# Mutations in a nanobody against a Neisseria phage associated protein

The site on this phage associated protein from Neisseria poses a mixed chemical problem. Its largely helical surface sets aromatic rings and aliphatic side chains among charged groups, so a binder has to cover nonpolar area without leaving buried polar groups unpaired.

Target sequence: MTDNINPKHYRQHAHECIEFTQHLNFNLGNAFKYIWRHREKNGREDLEKAMWYLKRQRDDAPKFKRLKYRRYDEMYGDLKDCGFDGDMEDALLAVLSAAYYIRDGEDNFAWATACVKYLLKKMPSETEQEE

Starting nanobody sequence: DVQLVESGGGLVQAGGSLRLSCAASGFTFSDYTMYWGRQAPGKGREWVSGIAPNPSIAAYASSVKGRFTISRDNAKNTLYLQMNNLKPEDTALYYCARNYYSNPFMVTLDFLHWGQGTQVTVSS

Computed backbone of the complex, before any changes:
Amino acid sequence: MTDNINPKHYRQHAHECIEFTQHLNFNLGNAFKYIWRHREKNGREDLEKAMWYLKRQRDDAPKFKRLKYRRYDEMYGDLKDCGFDGDMEDALLAVLSAAYYIRDGEDNFAWATACVKYLLKKMPSETEQEE
Amino acid sequence: DVQLVESGGGLVQAGGSLRLSCAASGFTFSDYTMYWGRQAPGKGREWVSGIAPNPSIAAYASSVKGRFTISRDNAKNTLYLQMNNLKPEDTALYYCARNYYSNPFMVTLDFLHWGQGTQVTVSS
Repeated sequence: MTDNINPKHYRQHAHECIEFTQHLNFNLGNAFKYIWRHREKNGREDLEKAMWYLKRQRDDAPKFKRLKYRRYDEMYGDLKDCGFDGDMEDALLAVLSAAYYIRDGEDNFAWATACVKYLLKKMPSETEQEE
Repeated sequence: DVQLVESGGGLVQAGGSLRLSCAASGFTFSDYTMYWGRQAPGKGREWVSGIAPNPSIAAYASSVKGRFTISRDNAKNTLYLQMNNLKPEDTALYYCARNYYSNPFMVTLDFLHWGQGTQVTVSS
């Protein structure tokens, strides 16, 4: 049973979250951040915030500078080195893919949304998350 | 080596249903995101739906959302598309496809391996 006051912010990945979000626009950066940290912070609430930012990005369609291929490729490799489980990695990769390649809009955001919904579906209730 | 064989197409009246199947071989099916695409006469191919290695993660084009359901059976190496409330504009050659890239979410139609297709014709 893990301590629910656990200082998991010590947990060391090969890379920090900001190494990714600093290259994303506001909405996608926040979505990425909330997915990244949800297990160490606010759980379900953080995933719901990620969904909100993904929806805003899709609906508002703000102009933004897409990632260049070399940057995307580096971030892809760096993310694979971070040691997230497959469901987390998929959600984070889907956000990076939406930041790199926008094809007719909806299908790239649909994948990120689908991945976050799956993470939400897997989350235990707050009662079940007690130590 | 990679083979994708579609089936289940046919002629159906508007409002009807069809279920397409895609038998896959020559690769580890459960590792790949799989897709359905379609091509209407005189038009380019368009993406219809995709499903991740995790079958609970699926995405749809807005034109078919709510009417079509993609699914997969990893034990049988088979991809499915349940098509309900069919409309004449759904008439097309339907293809299944596998992503060439390991990145499951970077889709460009030029980088998919396609099957031969199965014809769906919806009459009014």

All structures are predicted, and every outcome rests on a computed interface score that no experiment has confirmed. Mutations are always in the binder, and each mutant is compared with the baseline, the best design up to that point.

Mutant 1. With Gly50Met in CDR2, the modelled interface deteriorates. Glycine only grazes target Trp111, whereas methionine lies against both Trp111 and Asp107 of the target, and binder Ala52 also meets the tryptophan. The added contacts do not explain the loss, though the position may have little room for a side chain. Gly50 stays.

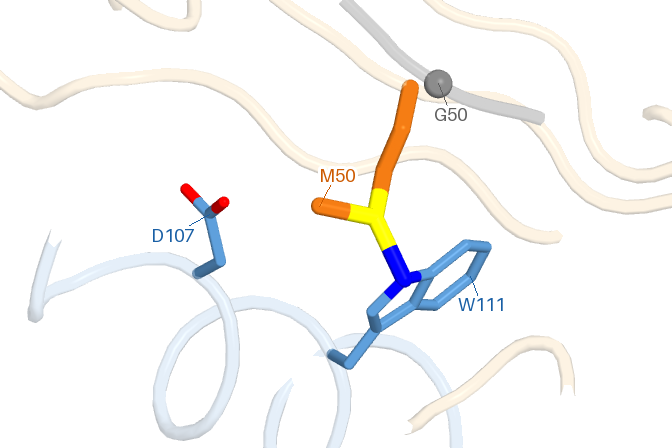
Gly50Met is shown with the old residue in gray, the new one in orange, and target Asp107 and Trp111 in blue. Throughout, dashed lines are the polar contacts of just the one model drawn; a bond that most other predictions lack is treated as absent in the text.

Mutant 2. Ala59Leu in CDR2 is superior by the score. Both side chains rest on target Ala110 and Trp111, so the partners are unchanged, but the larger leucine probably covers this nonpolar patch more fully. Leu59 enters the baseline.

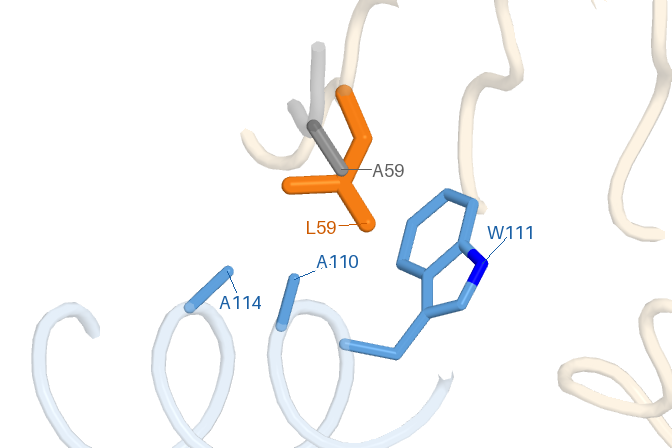
Ala59Leu is shown with target Ala110, Trp111 and Ala114.

Mutant 3. Ser102Leu in CDR3 leaves the score about level. Serine forms a hydrogen bond with target Tyr76, while leucine makes only marginal contact with that residue. The bond apparently contributes little, and the baseline keeps serine.

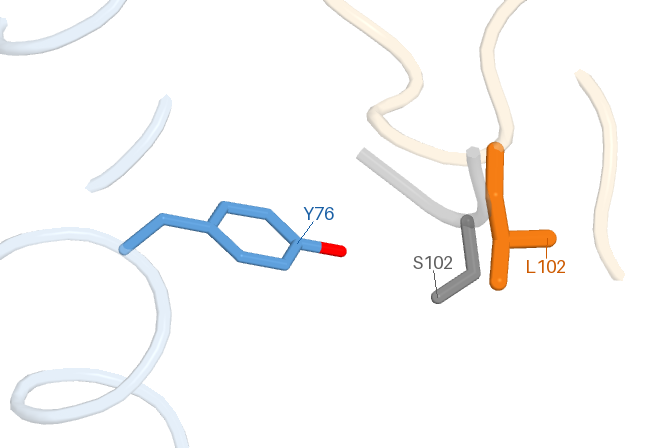
Ser102Leu is shown beside target Tyr76.

Mutant 4. Ser56Asp in CDR2, with Pro104Asp and Phe105Pro in CDR3, is predicted to be harmless but brings no gain. Residue 56 remains against target Tyr118. Asp104 retains contact with target Leu93 and adds hydrogen bonds to target Tyr72 and Ser97. Pro105 loses the phenylalanine's contacts with target Asp90 and Cys115, but reaches Ser97 and forms a backbone hydrogen bond with Trp111. Binder Tyr101 also engages target Tyr72, Asp73 and Tyr76, as binder Asn103 releases both tyrosines. Gains and losses may cancel, and the set is not retained.

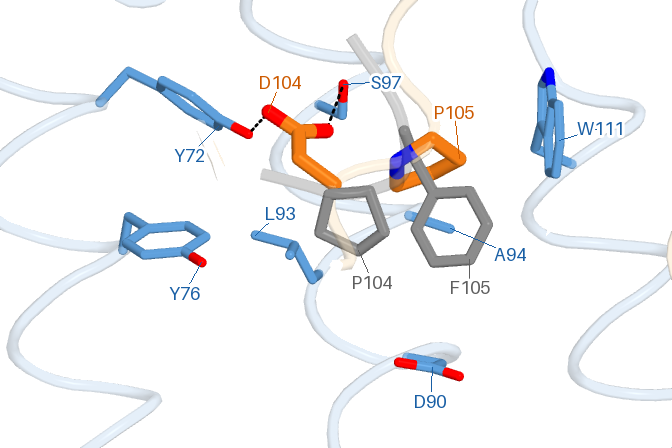
Phe105Pro and Pro104Asp are shown among target residues including Tyr72, Leu93, Ser97 and Trp111.

Mutant 5. Met106Ile in CDR3 makes no appreciable difference to the modelled interface. Methionine touches target Tyr72 and Tyr100, whereas isoleucine touches target Tyr100 and Tyr101. Exchanging one aromatic neighbour for another seems an even trade, and Met106 remains.

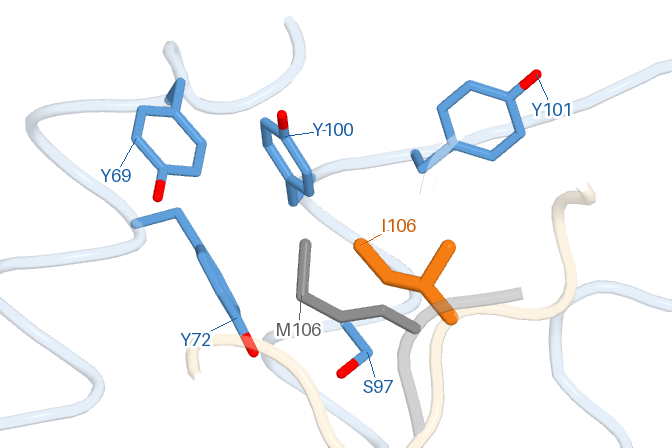
Met106Ile is shown near target Tyr69, Tyr72, Ser97, Tyr100 and Tyr101.

Mutant 6. With Pro53Arg in CDR2, the modelled interaction gets much stronger. Proline has no consistent partner, while arginine forms salt bridges with target Glu89 and Asp90. Its long, positively charged side chain suits these adjacent carboxylates, which probably accounts for the gain. Arg53 is carried forward.

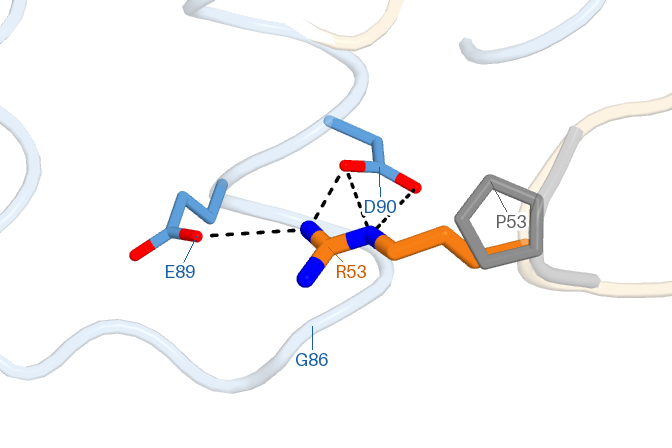
Pro53Arg is shown with target Gly86, Glu89 and Asp90.

Mutant 7. Met106Tyr is roughly equivalent to the baseline by the score. Tyrosine preserves the contacts with target Tyr72 and Tyr100 and adds one with Tyr69. Since methionine, isoleucine and tyrosine fare alike, this position appears tolerant of differently shaped hydrophobic groups. The baseline is unchanged.

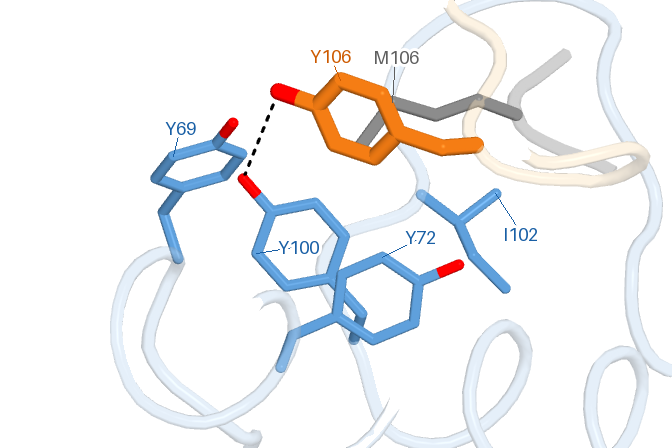
Met106Tyr is shown among target Tyr69, Tyr72, Tyr100 and Ile102.

Mutant 8. Leu59Ala makes the modelled interaction much weaker. Alanine still meets target Ala110 and Trp111, but its methyl group presumably buries less of them. This reversal agrees with mutant 2 and indicates that leucine still matters once Arg53 is present. Leu59 is kept.

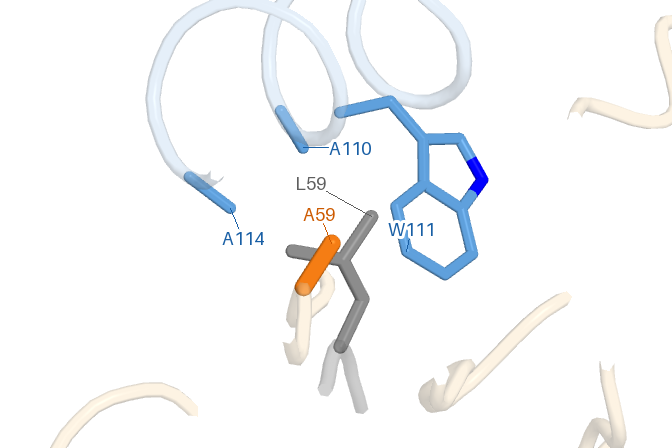
Leu59Ala is shown beside target Ala110, Trp111 and Ala114.

Mutant 9. Leu59Tyr is far inferior by the score. Tyrosine maintains contact with target Ala110 and Trp111, and it both touches and hydrogen-bonds to target Asp107. The contacts alone do not account for the decline. With alanine also disfavored, the patch seems to prefer an aliphatic group of intermediate size, and leucine stays.

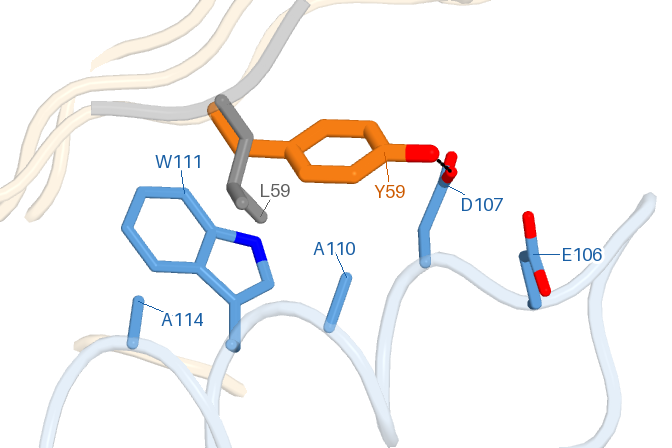
Leu59Tyr is shown with target Glu106, Asp107, Ala110, Trp111 and Ala114.

Mutant 10. With Gly50Trp, the modelled interface deteriorates sharply. The new ring presses against target Trp111, which glycine hardly reaches, and the binder shifts position. Binder Ile57 loses that tryptophan while binder Pro104 gains it, and Phe105 trades target Asp90 and Leu93 for Asn108. Together with the methionine result, this suggests that bulk here disturbs the surrounding fit. Glycine is retained.

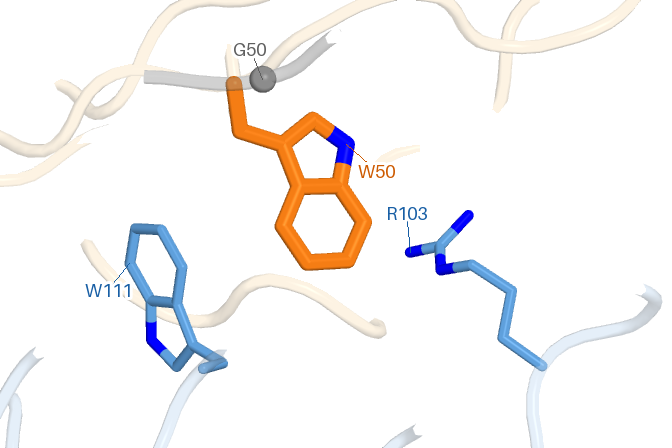
Gly50Trp is shown near target Arg103 and Trp111.

Mutant 11. The combination of Arg53Met, Leu59Met and Phe105Ile is predicted to be very harmful. Uncharged Met53 forfeits the salt bridges to target Glu89 and Asp90, while Met59 still lies on target Ala110 and Trp111. Ile105 merely brushes target Ser97, whereas phenylalanine nestles among Asp90, Leu93, Ala94, Trp111 and Cys115. Lost charge pairing and lost packing are both plausible causes, but their shares cannot be separated. The baseline stands.

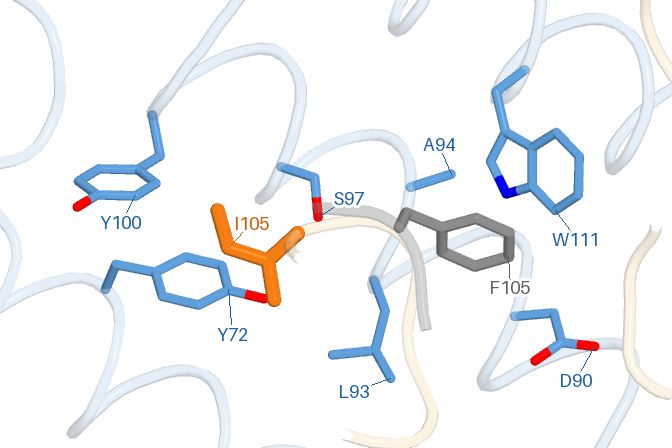
Phe105Ile is shown among target residues including Asp90, Leu93, Ala94, Ser97 and Trp111.

Mutant 12. Ser56Asp on its own is neutral by the score. Either residue sits against target Tyr118, and binder Tyr101 picks up a contact with target Tyr69. The added charge finds no evident partner, which may explain the flat result. Ser56 remains.

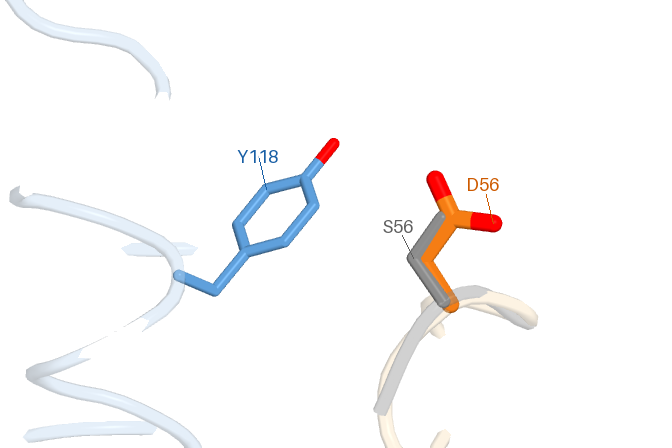
Ser56Asp is shown beside target Tyr118.

Mutant 13. With Thr33Val in CDR1, Ile51Met in CDR2 and Pro104Asp in CDR3, the modelled interface improves. Valine rests on target Trp111 as threonine does, and residue 51 remains at the fringe of that ring. Where Pro104 only skims target Tyr76, Asp90 and Leu93, aspartate hydrogen-bonds to target Tyr72, Ser97 and Tyr101, whose hydroxyl groups suit a carboxylate. Binder Tyr101 gains a hydrogen bond to target Asp73 and takes over packing against Tyr76 from binder Asn103, which now bonds to target Lys80. This polar network is a plausible source of the gain, although no mutation is tested alone. All three enter the baseline.

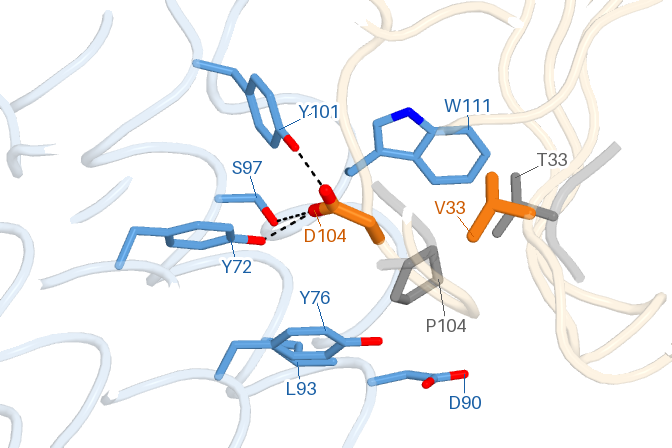
Pro104Asp and Thr33Val are shown with target residues including Tyr72, Ser97, Tyr101 and Trp111.

Mutant 14. Ser102Pro leaves the modelled interaction essentially unchanged. The side-chain hydrogen bond to target Tyr76 disappears, while the backbone one persists. As in mutant 3, the serine hydroxyl seems dispensable, but proline offers no advantage and is not adopted.

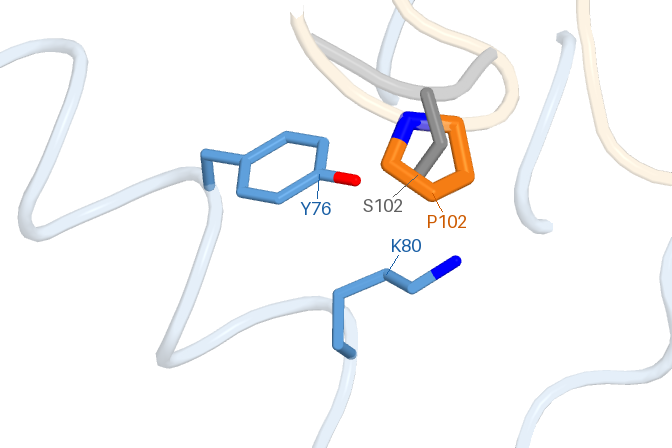
Ser102Pro is shown near target Tyr76 and Lys80.

Mutant 15. Asn54Pro in CDR2, with Tyr101Ser and Phe111Leu in CDR3, is greatly inferior by the score. Pro54 still touches target Tyr118 but lacks the asparagine's hydrogen bonds to it and to target Asp87. Ser101 gives up hydrogen bonds to target Tyr69 and Asp73 along with packing against Tyr76. Binder residue 111 has no lasting target contact in either form. Elsewhere, binder Asn103 loses its bond to target Tyr76, and Arg53 loses both its salt bridge to target Glu89 and a potentially repulsive approach to Lys80. The depleted polar network probably matters, but no single mutation can be blamed, and none is kept.

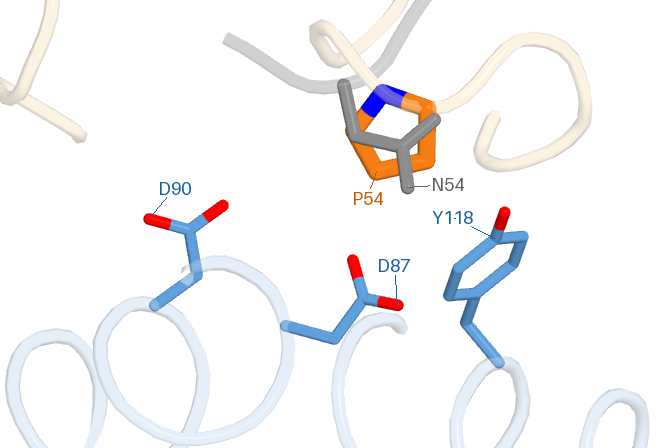
Asn54Pro is shown with target Asp87, Asp90 and Tyr118.

The best design overall is mutant 13, which carries Thr33Val, Ile51Met, Pro53Arg, Ala59Leu and Pro104Asp. It is far superior to the starting nanobody by the score, and its interface is predicted with confidence.

Final sequence: DVQLVESGGGLVQAGGSLRLSCAASGFTFSDYVMYWGRQAPGKGREWVSGMARNPSIALYASSVKGRFTISRDNAKNTLYLQMNNLKPEDTALYYCARNYYSNDFMVTLDFLHWGQGTQVTVSS

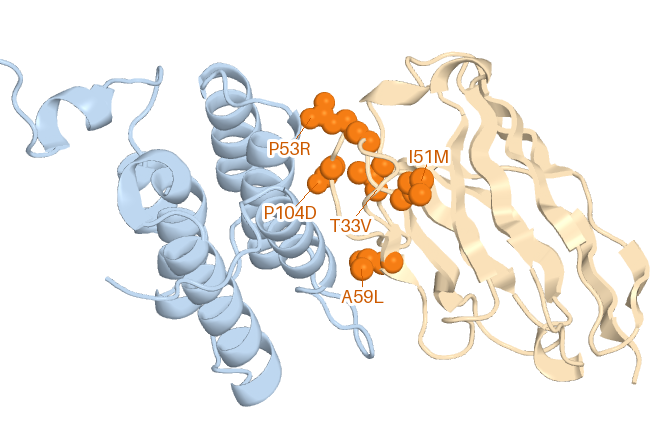
The final complex is shown with the target in pale blue, the binder in pale orange, and side chains that differ from the start as orange spheres.

The predictions favor a binder that covers the nonpolar surface around target Trp111 and pairs with the polar groups nearby. The clearest preferences are leucine at binder position 59, against target Ala110 and Trp111, and arginine at 53, facing target Glu89 and Asp90. In the model, binder Val33, Tyr35, Ile57 and Phe105 complete the packing around the tryptophan. Evidence from combined mutations is less direct, but supports an aromatic ring at 105 and hydrogen-bonding side chains such as binder Asn54, Tyr101 and Asp104. Positions 56, 102 and 106 tolerate the substitutions tried without benefiting from them. The predictions disfavor bulky replacements for Gly50, alanine or tyrosine at 59, and combinations that strip away the salt bridges or the hydrogen-bond network.